Scientist: The target is the dephospho-CoA kinase/protein folding accessory domain-containing protein from Oscillospiraceae.

Target sequence: MLGLKRGKVELLPHQEEWATKAGDTAAELWQILGDAAVDIQHVGSTSIPAICAKPILDLVVGVRDLKDVLPYRGALEQCGVVFRGEDAPGQLLFVMGDFEKDLRTHHIHVVQWGGEAWENYVNFRDYLTCFPQKAWQYDRCKKELAAEFSDNRNGYTAGKQELIRLLLQEAHTWRAGQRDQGKNEPC

Starting minibinder: SFDQEAYDILLDVAGNEKDARELYNIYDENFELGQTFEELRQEMARRVPSFTDEQFQEFGKRLQEARY

Colleague: All the structures and binding outcomes we discuss are computed predictions rather than measurements.

Scientist: What does asparagine in place of the binder's Ile9 do? That isoleucine, in helix 1, only grazes the target's Gln161.

Colleague: It is predicted to be harmless. Asparagine just brushes the target's Thr157, so the position seems peripheral. The starting design remains the reference, the best so far, on which each step is built. Only replacements that improve on it are kept.

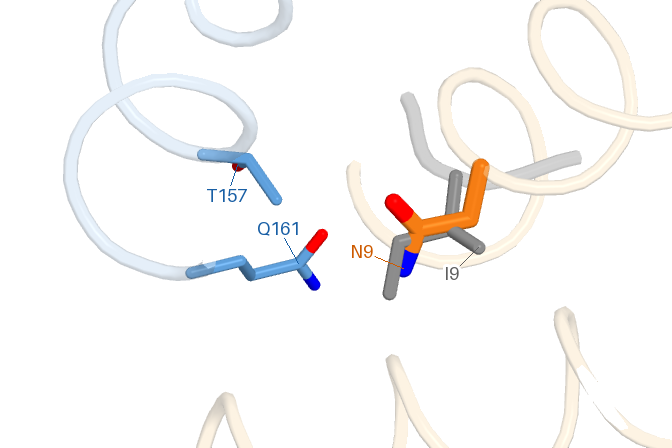
Asparagine (orange, new) in place of the binder's Ile9 (gray, old), with target residues Thr157 and Gln161 in blue. The close-ups each come from a single predicted structure, whose polar contacts are dashed; a bond that most other predictions lack is treated as absent in the text.

Scientist: And aspartate in place of Glu5, which sits in the same binder helix and lightly touches the target's Lys160?

Colleague: The variant ranks about level with the reference. The shorter acid makes no lasting contact, but there is probably little to lose.

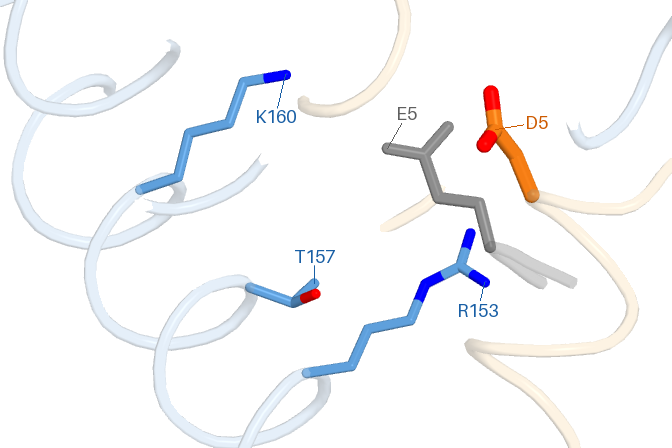
Aspartate in place of the binder's Glu5, with target residues Arg153, Thr157 and Lys160.

Scientist: Take histidine in place of Phe37 with lysine in place of Glu58. What do those binder residues touch?

Colleague: Phe37, in helix 3, lies against Glu86, Ala88 and Pro89 in a target loop, and its backbone hydrogen-bonds to Glu86. Glu58, in helix 4, forms a salt bridge with the target's Arg165. The pair of replacements ranks lower, and the model cannot place the binder reliably. A more polar ring may suit the loop poorly, or lysine may repel the arginine; this step cannot separate the two.

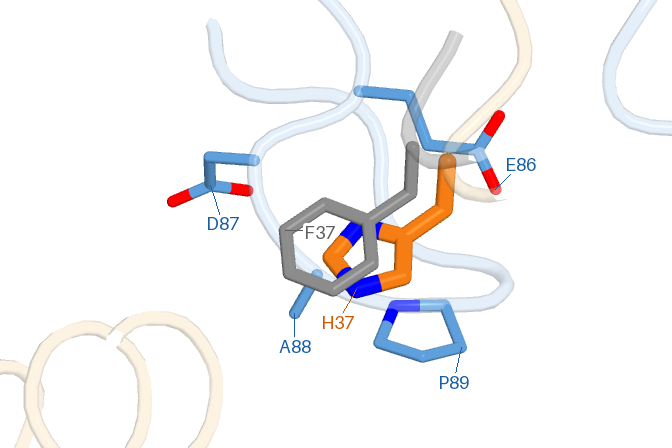
Histidine in place of the binder's Phe37, with target residues Glu86, Asp87, Ala88 and Pro89.

Scientist: What about serine in place of Tyr68, at the binder's C-terminus?

Colleague: The tyrosine nestles among the target's Asn120, Tyr121, Phe124, Ile164 and Leu168, with a hydrogen bond from its backbone to the target's Tyr138. With serine, predicted affinity decreases sharply, and no dependable binding arrangement emerges. A small polar side chain presumably cannot cover this largely hydrophobic patch.

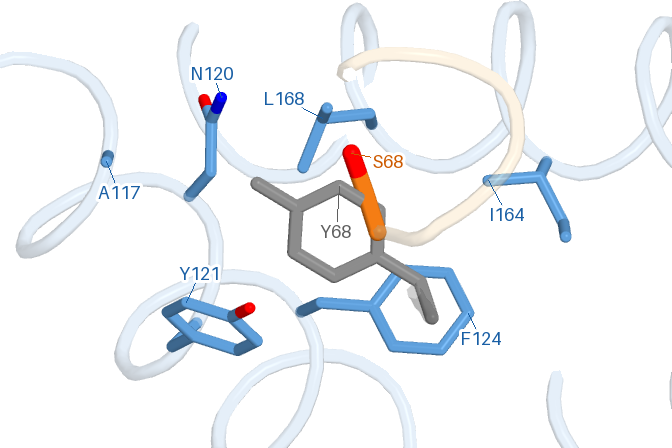
Serine in place of the binder's Tyr68, with target residues including Tyr121, Phe124, Ile164 and Leu168.

Scientist: Suppose the binder has serine in place of Tyr68 and also valine in place of Phe37, changing its contacts with both that patch and the target loop.

Colleague: That scores far below the reference, with the binder's position again uncertain. Serine alone already causes a large drop, so we learn little about valine.

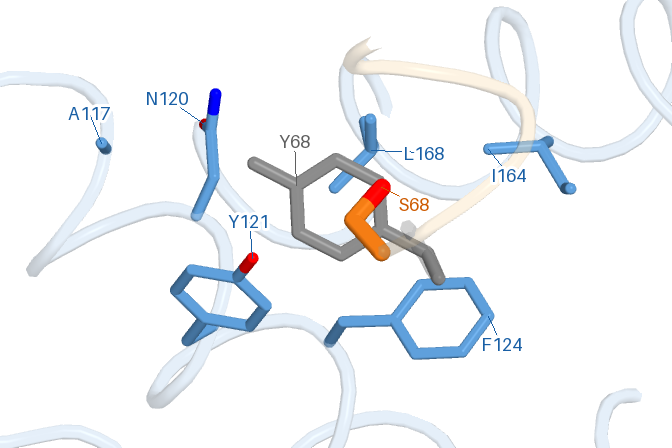
Serine in place of the binder's Tyr68, overlaid on the earlier design's pose, with target residues including Asn120, Tyr121 and Phe124.

Scientist: In the binder's helix 4, how about tyrosine in place of Leu63 and leucine in place of Gln64?

Colleague: Leu63 skims the target's Asp87 and Ala88, while Gln64 rests on the target's Pro89 and hydrogen-bonds to its backbone. This variant is much less likely to bind, by the model, and has no trustworthy pose. Tyrosine might crowd the loop, though either replacement could be responsible.

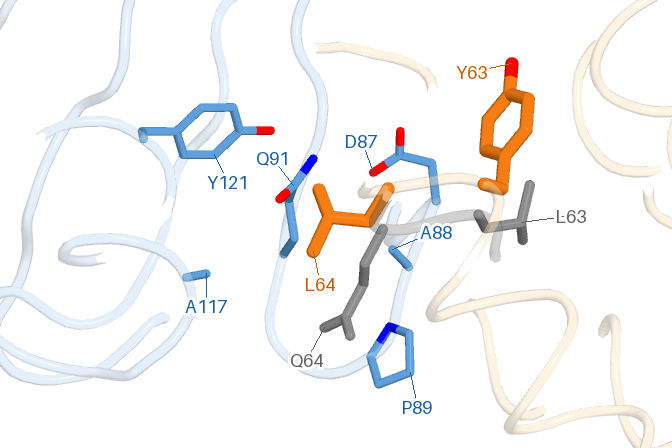
Tyrosine and leucine in place of the binder's Leu63 and Gln64, with target residues including Asp87, Ala88 and Pro89.

Scientist: And alanine in place of Gln64 with isoleucine in place of Tyr68? Those binder residues meet the target's Pro89 and the hydrophobic patch, respectively.

Colleague: Predicted affinity increases, and both replacements enter the reference. Ala64 hardly reaches the target's Ala88, and Ile68 sits against the target's Asn120, Tyr121 and Phe124. The binder's Phe31 and Arg67 also lose their packing against the target's Leu93 and Tyr121, respectively. These sparser contacts don't explain the gain, and neither replacement can be credited alone.

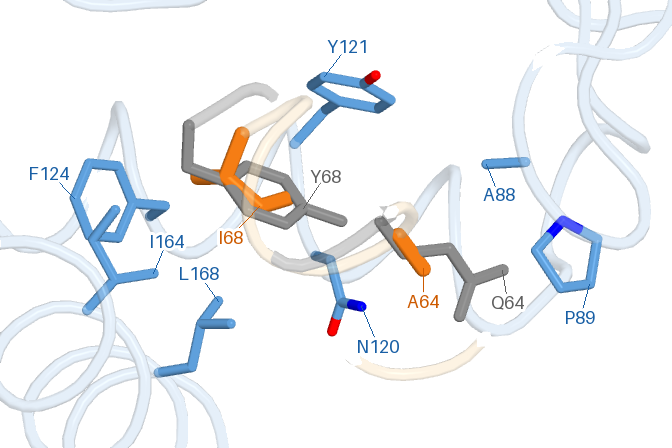
Alanine and isoleucine in place of the binder's Gln64 and Tyr68, with target residues including Ala88, Pro89, Tyr121 and Phe124.

Scientist: With the binder's Ile68 now on the target's Asn120, Tyr121 and Phe124, what does phenylalanine in its place do?

Colleague: It ranks lower. The ring reaches the target's Ile164 and Leu168 and restores the backbone hydrogen bond to its Tyr138, so more contact need not mean a better design. I infer that a compact, branched hydrophobic group fits here better than an aromatic ring.

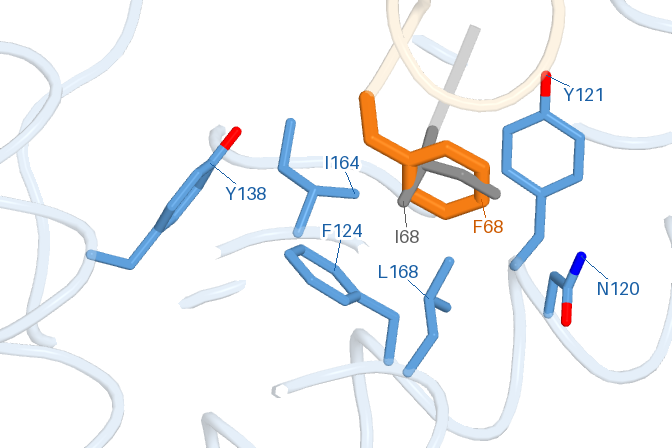
Phenylalanine in place of the binder's Ile68, with target residues including Phe124, Tyr138, Ile164 and Leu168.

Scientist: What of tryptophan in place of Gly60 and tyrosine in place of Ala66? Both lie in the binder's helix 4, just brushing the target's Pro89 and Gln161, respectively.

Colleague: Together they are predicted to be harmful. Trp60 presses against the target's Asp87 and Ala88, and Tyr66 against its Thr157, Lys160 and Gln161. However, the binder's Phe31 loses contact with the target's Asp87, and the binder's Phe37 loses its backbone hydrogen bond. One or both large rings may be displacing the binder from the loop.

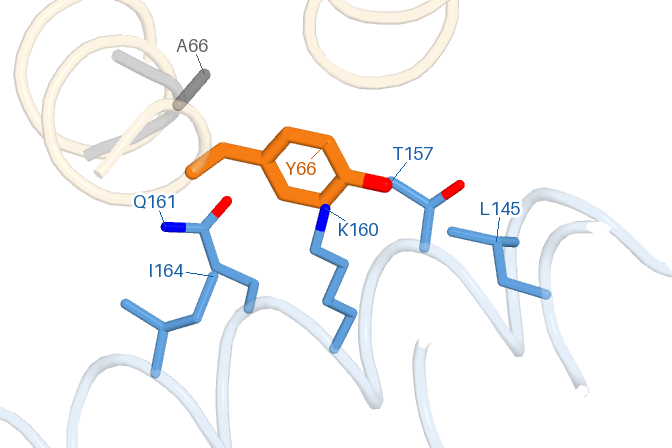
Tyrosine in place of the binder's Ala66, with target residues including Thr157, Lys160 and Gln161.

Scientist: How does methionine in place of the binder's Leu63 fare, where leucine skims the target's Asp87 and Ala88?

Colleague: Predicted affinity is essentially unchanged, so the reference keeps leucine. Methionine touches the same residues just as lightly, while contact with the target's Asp87 passes from the binder's Phe31 to its Phe37. A flexible hydrophobic chain of similar size seems to be tolerated.

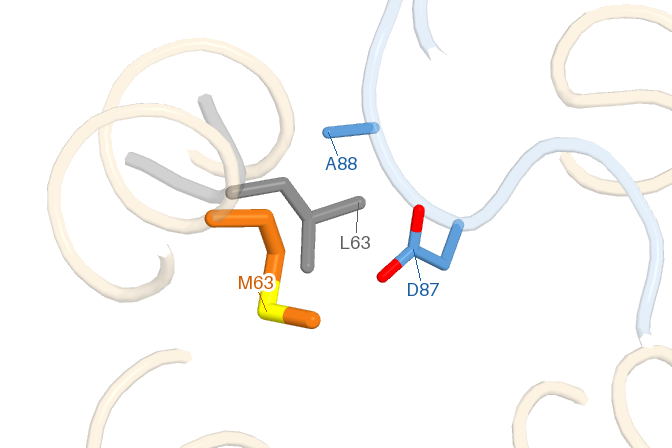
Methionine in place of the binder's Leu63, with target residues Asp87 and Ala88.

Scientist: And leucine in place of Phe31, in the binder's helix 2? In the reference that ring lies across the target's Arg84, Gly85 and Asp87.

Colleague: This is predicted to be helpful, and Leu31 joins the reference. It keeps the Gly85 and Asp87 contacts and gives up Arg84. Perhaps the smaller side chain settles more easily where the target's strand runs into the loop, though the contacts alone don't show why.

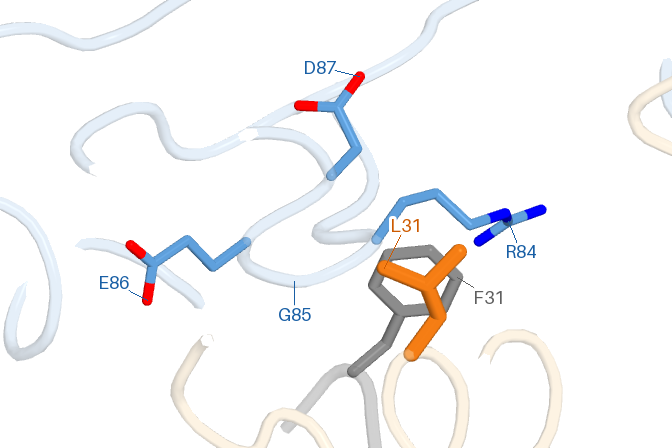
Leucine in place of the binder's Phe31, with target residues Arg84, Gly85, Glu86 and Asp87.

Scientist: What happens with tyrosine in place of the binder's Phe37, which lies against the target's Glu86, Ala88 and Pro89?

Colleague: It scores below the reference. Tyrosine keeps that packing and the backbone hydrogen bond, so the contacts offer no explanation. Possibly the added hydroxyl is costly to bury.

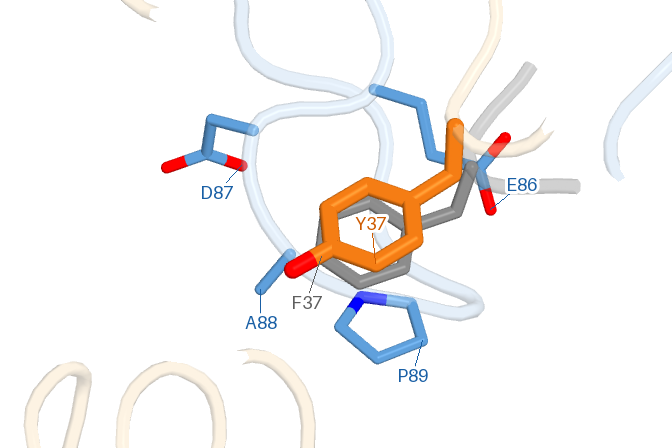
Tyrosine in place of the binder's Phe37, with target residues Glu86, Asp87, Ala88 and Pro89.

Scientist: Consider asparagine in place of the binder's Ile68, still seated on the target's Asn120, Tyr121 and Phe124.

Colleague: The design becomes far less likely to bind, by the model. Asparagine touches Tyr121 and Phe124 and hydrogen-bonds to the Tyr121 backbone. The binder's Ser1 and Tyr27 even gain hydrogen bonds to the target's Arg104 and Asp87, respectively. As with serine, the likely problem is a polar group on a hydrophobic patch, which the extra bonds apparently cannot offset.

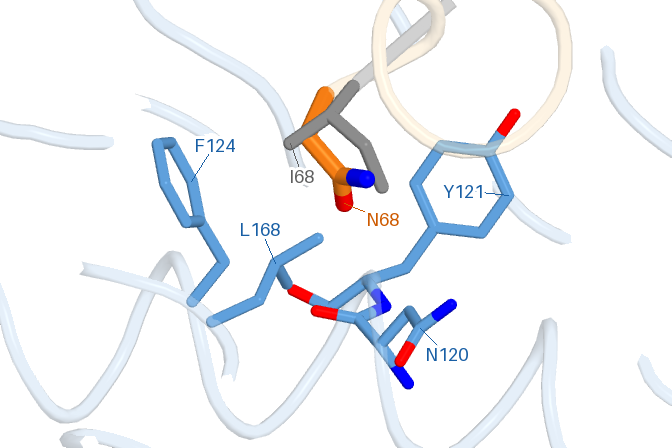
Asparagine in place of the binder's Ile68, with target residues Asn120, Tyr121, Phe124 and Leu168.

Scientist: What about histidine in place of Arg62, in the binder's helix 4?

Colleague: The arginine leans on and hydrogen-bonds to the target's Gln161, close to the like charge of the target's Arg165. The replacement is predicted to be harmless, but brings no gain and isn't kept. Histidine hydrogen-bonds to Arg165 instead, plausibly an even trade.

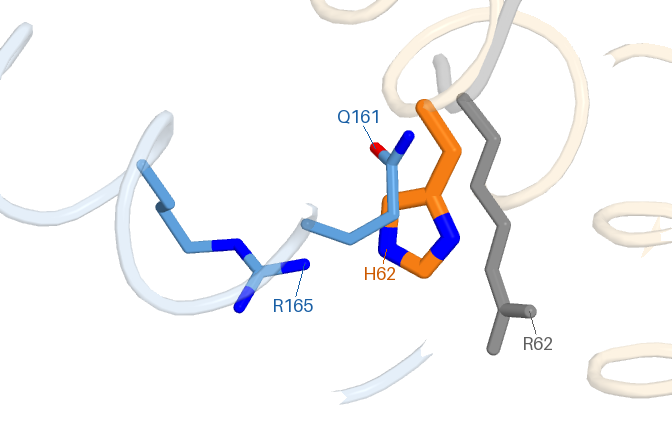
Histidine in place of the binder's Arg62, with target residues Gln161 and Arg165.

Scientist: And isoleucine in place of the binder's Leu63, which in this reference rests on the target's Ala88?

Colleague: That ranks higher and becomes the reference. Isoleucine also rests on Ala88, and the new contacts appear elsewhere. The binder's Tyr27 hydrogen-bonds to the target's Asp87 backbone, the backbones of binder Gln35 and target Glu86 pair up, and binder Asp8 meets target Arg153. Branching nearer the backbone may subtly improve how the binder sits against the loop.

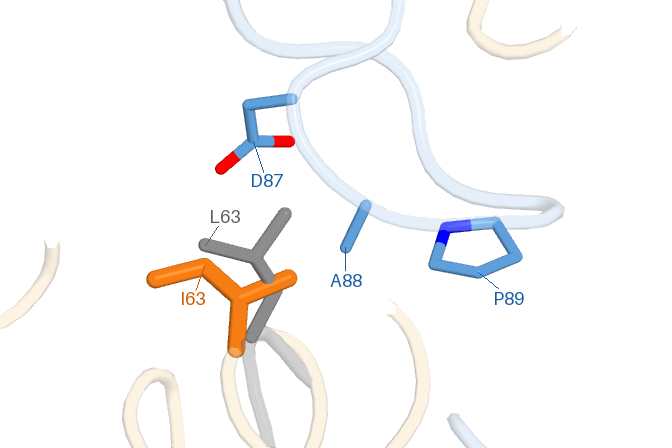
Isoleucine in place of the binder's Leu63, with target residues Asp87, Ala88 and Pro89.

Scientist: How about alanine in place of Phe37 with methionine in place of Arg62? The binder's ring now spans the target's Glu86 through Pro89, and the arginine hydrogen-bonds to the target's Gln161.

Colleague: Predicted affinity decreases greatly. Ala37 keeps the backbone hydrogen bond but loses the target's Asp87 and Ala88. Met62 still touches Gln161, bonding to it through the binder's backbone. Uncovering the loop is a plausible cause, although methionine's share isn't isolated.

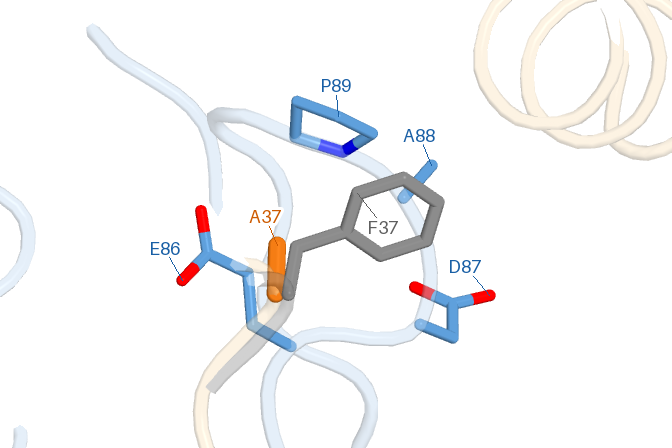
Alanine in place of the binder's Phe37, with target residues Glu86, Asp87, Ala88 and Pro89.

Scientist: Which design is best overall?

Colleague: The one with leucine in place of Phe31, isoleucine in place of Leu63, alanine in place of Gln64 and isoleucine in place of Tyr68. It scores far above the start, and its interface is predicted with confidence.

Final sequence: SFDQEAYDILLDVAGNEKDARELYNIYDENLELGQTFEELRQEMARRVPSFTDEQFQEFGKRIAEARI

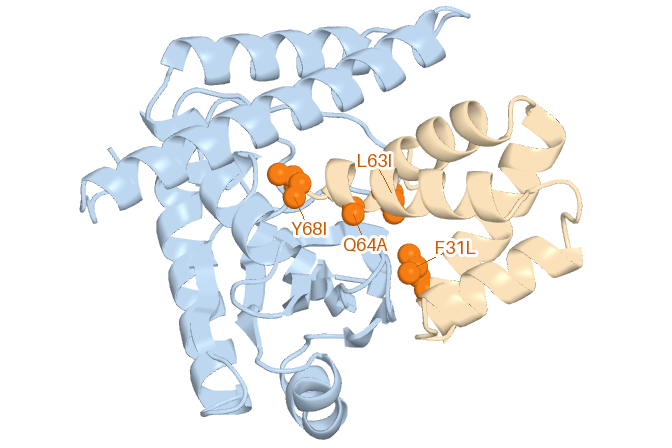
The final complex, with the target pale blue, the binder pale orange and the side chains that differ from the start as orange spheres.

Scientist: So what does this target want from a binder?

Colleague: The predictions favor well-fitted hydrophobic side chains at two sites. On the target's patch around Tyr121, Phe124 and Leu168, they prefer isoleucine at binder position 68 over phenylalanine, and strongly disfavor serine or asparagine. Along the target loop from Glu86 to Pro89, they favor the binder's Phe37, accompanied by the aliphatic Leu31 and Ile63. Binder position 64 can be as small as alanine, at least alongside Ile68.

Polar contacts surround these sites in the final model. The binder's Glu5, Asp8, Asp28 and Glu32 form salt bridges with the target's Lys160, Arg153, Arg6 and Arg84, respectively, and binder Arg67 pairs with target Asp87, though their individual value is uncertain. Binder positions 5, 9 and 62 each tolerate the single replacement tried.

The predictions argue against replacing the binder's Phe37, even with tyrosine, and suggest caution with bulky aromatics along helix 4, though those appear only in paired replacements. They favor suitable shape and polarity over simply adding contacts.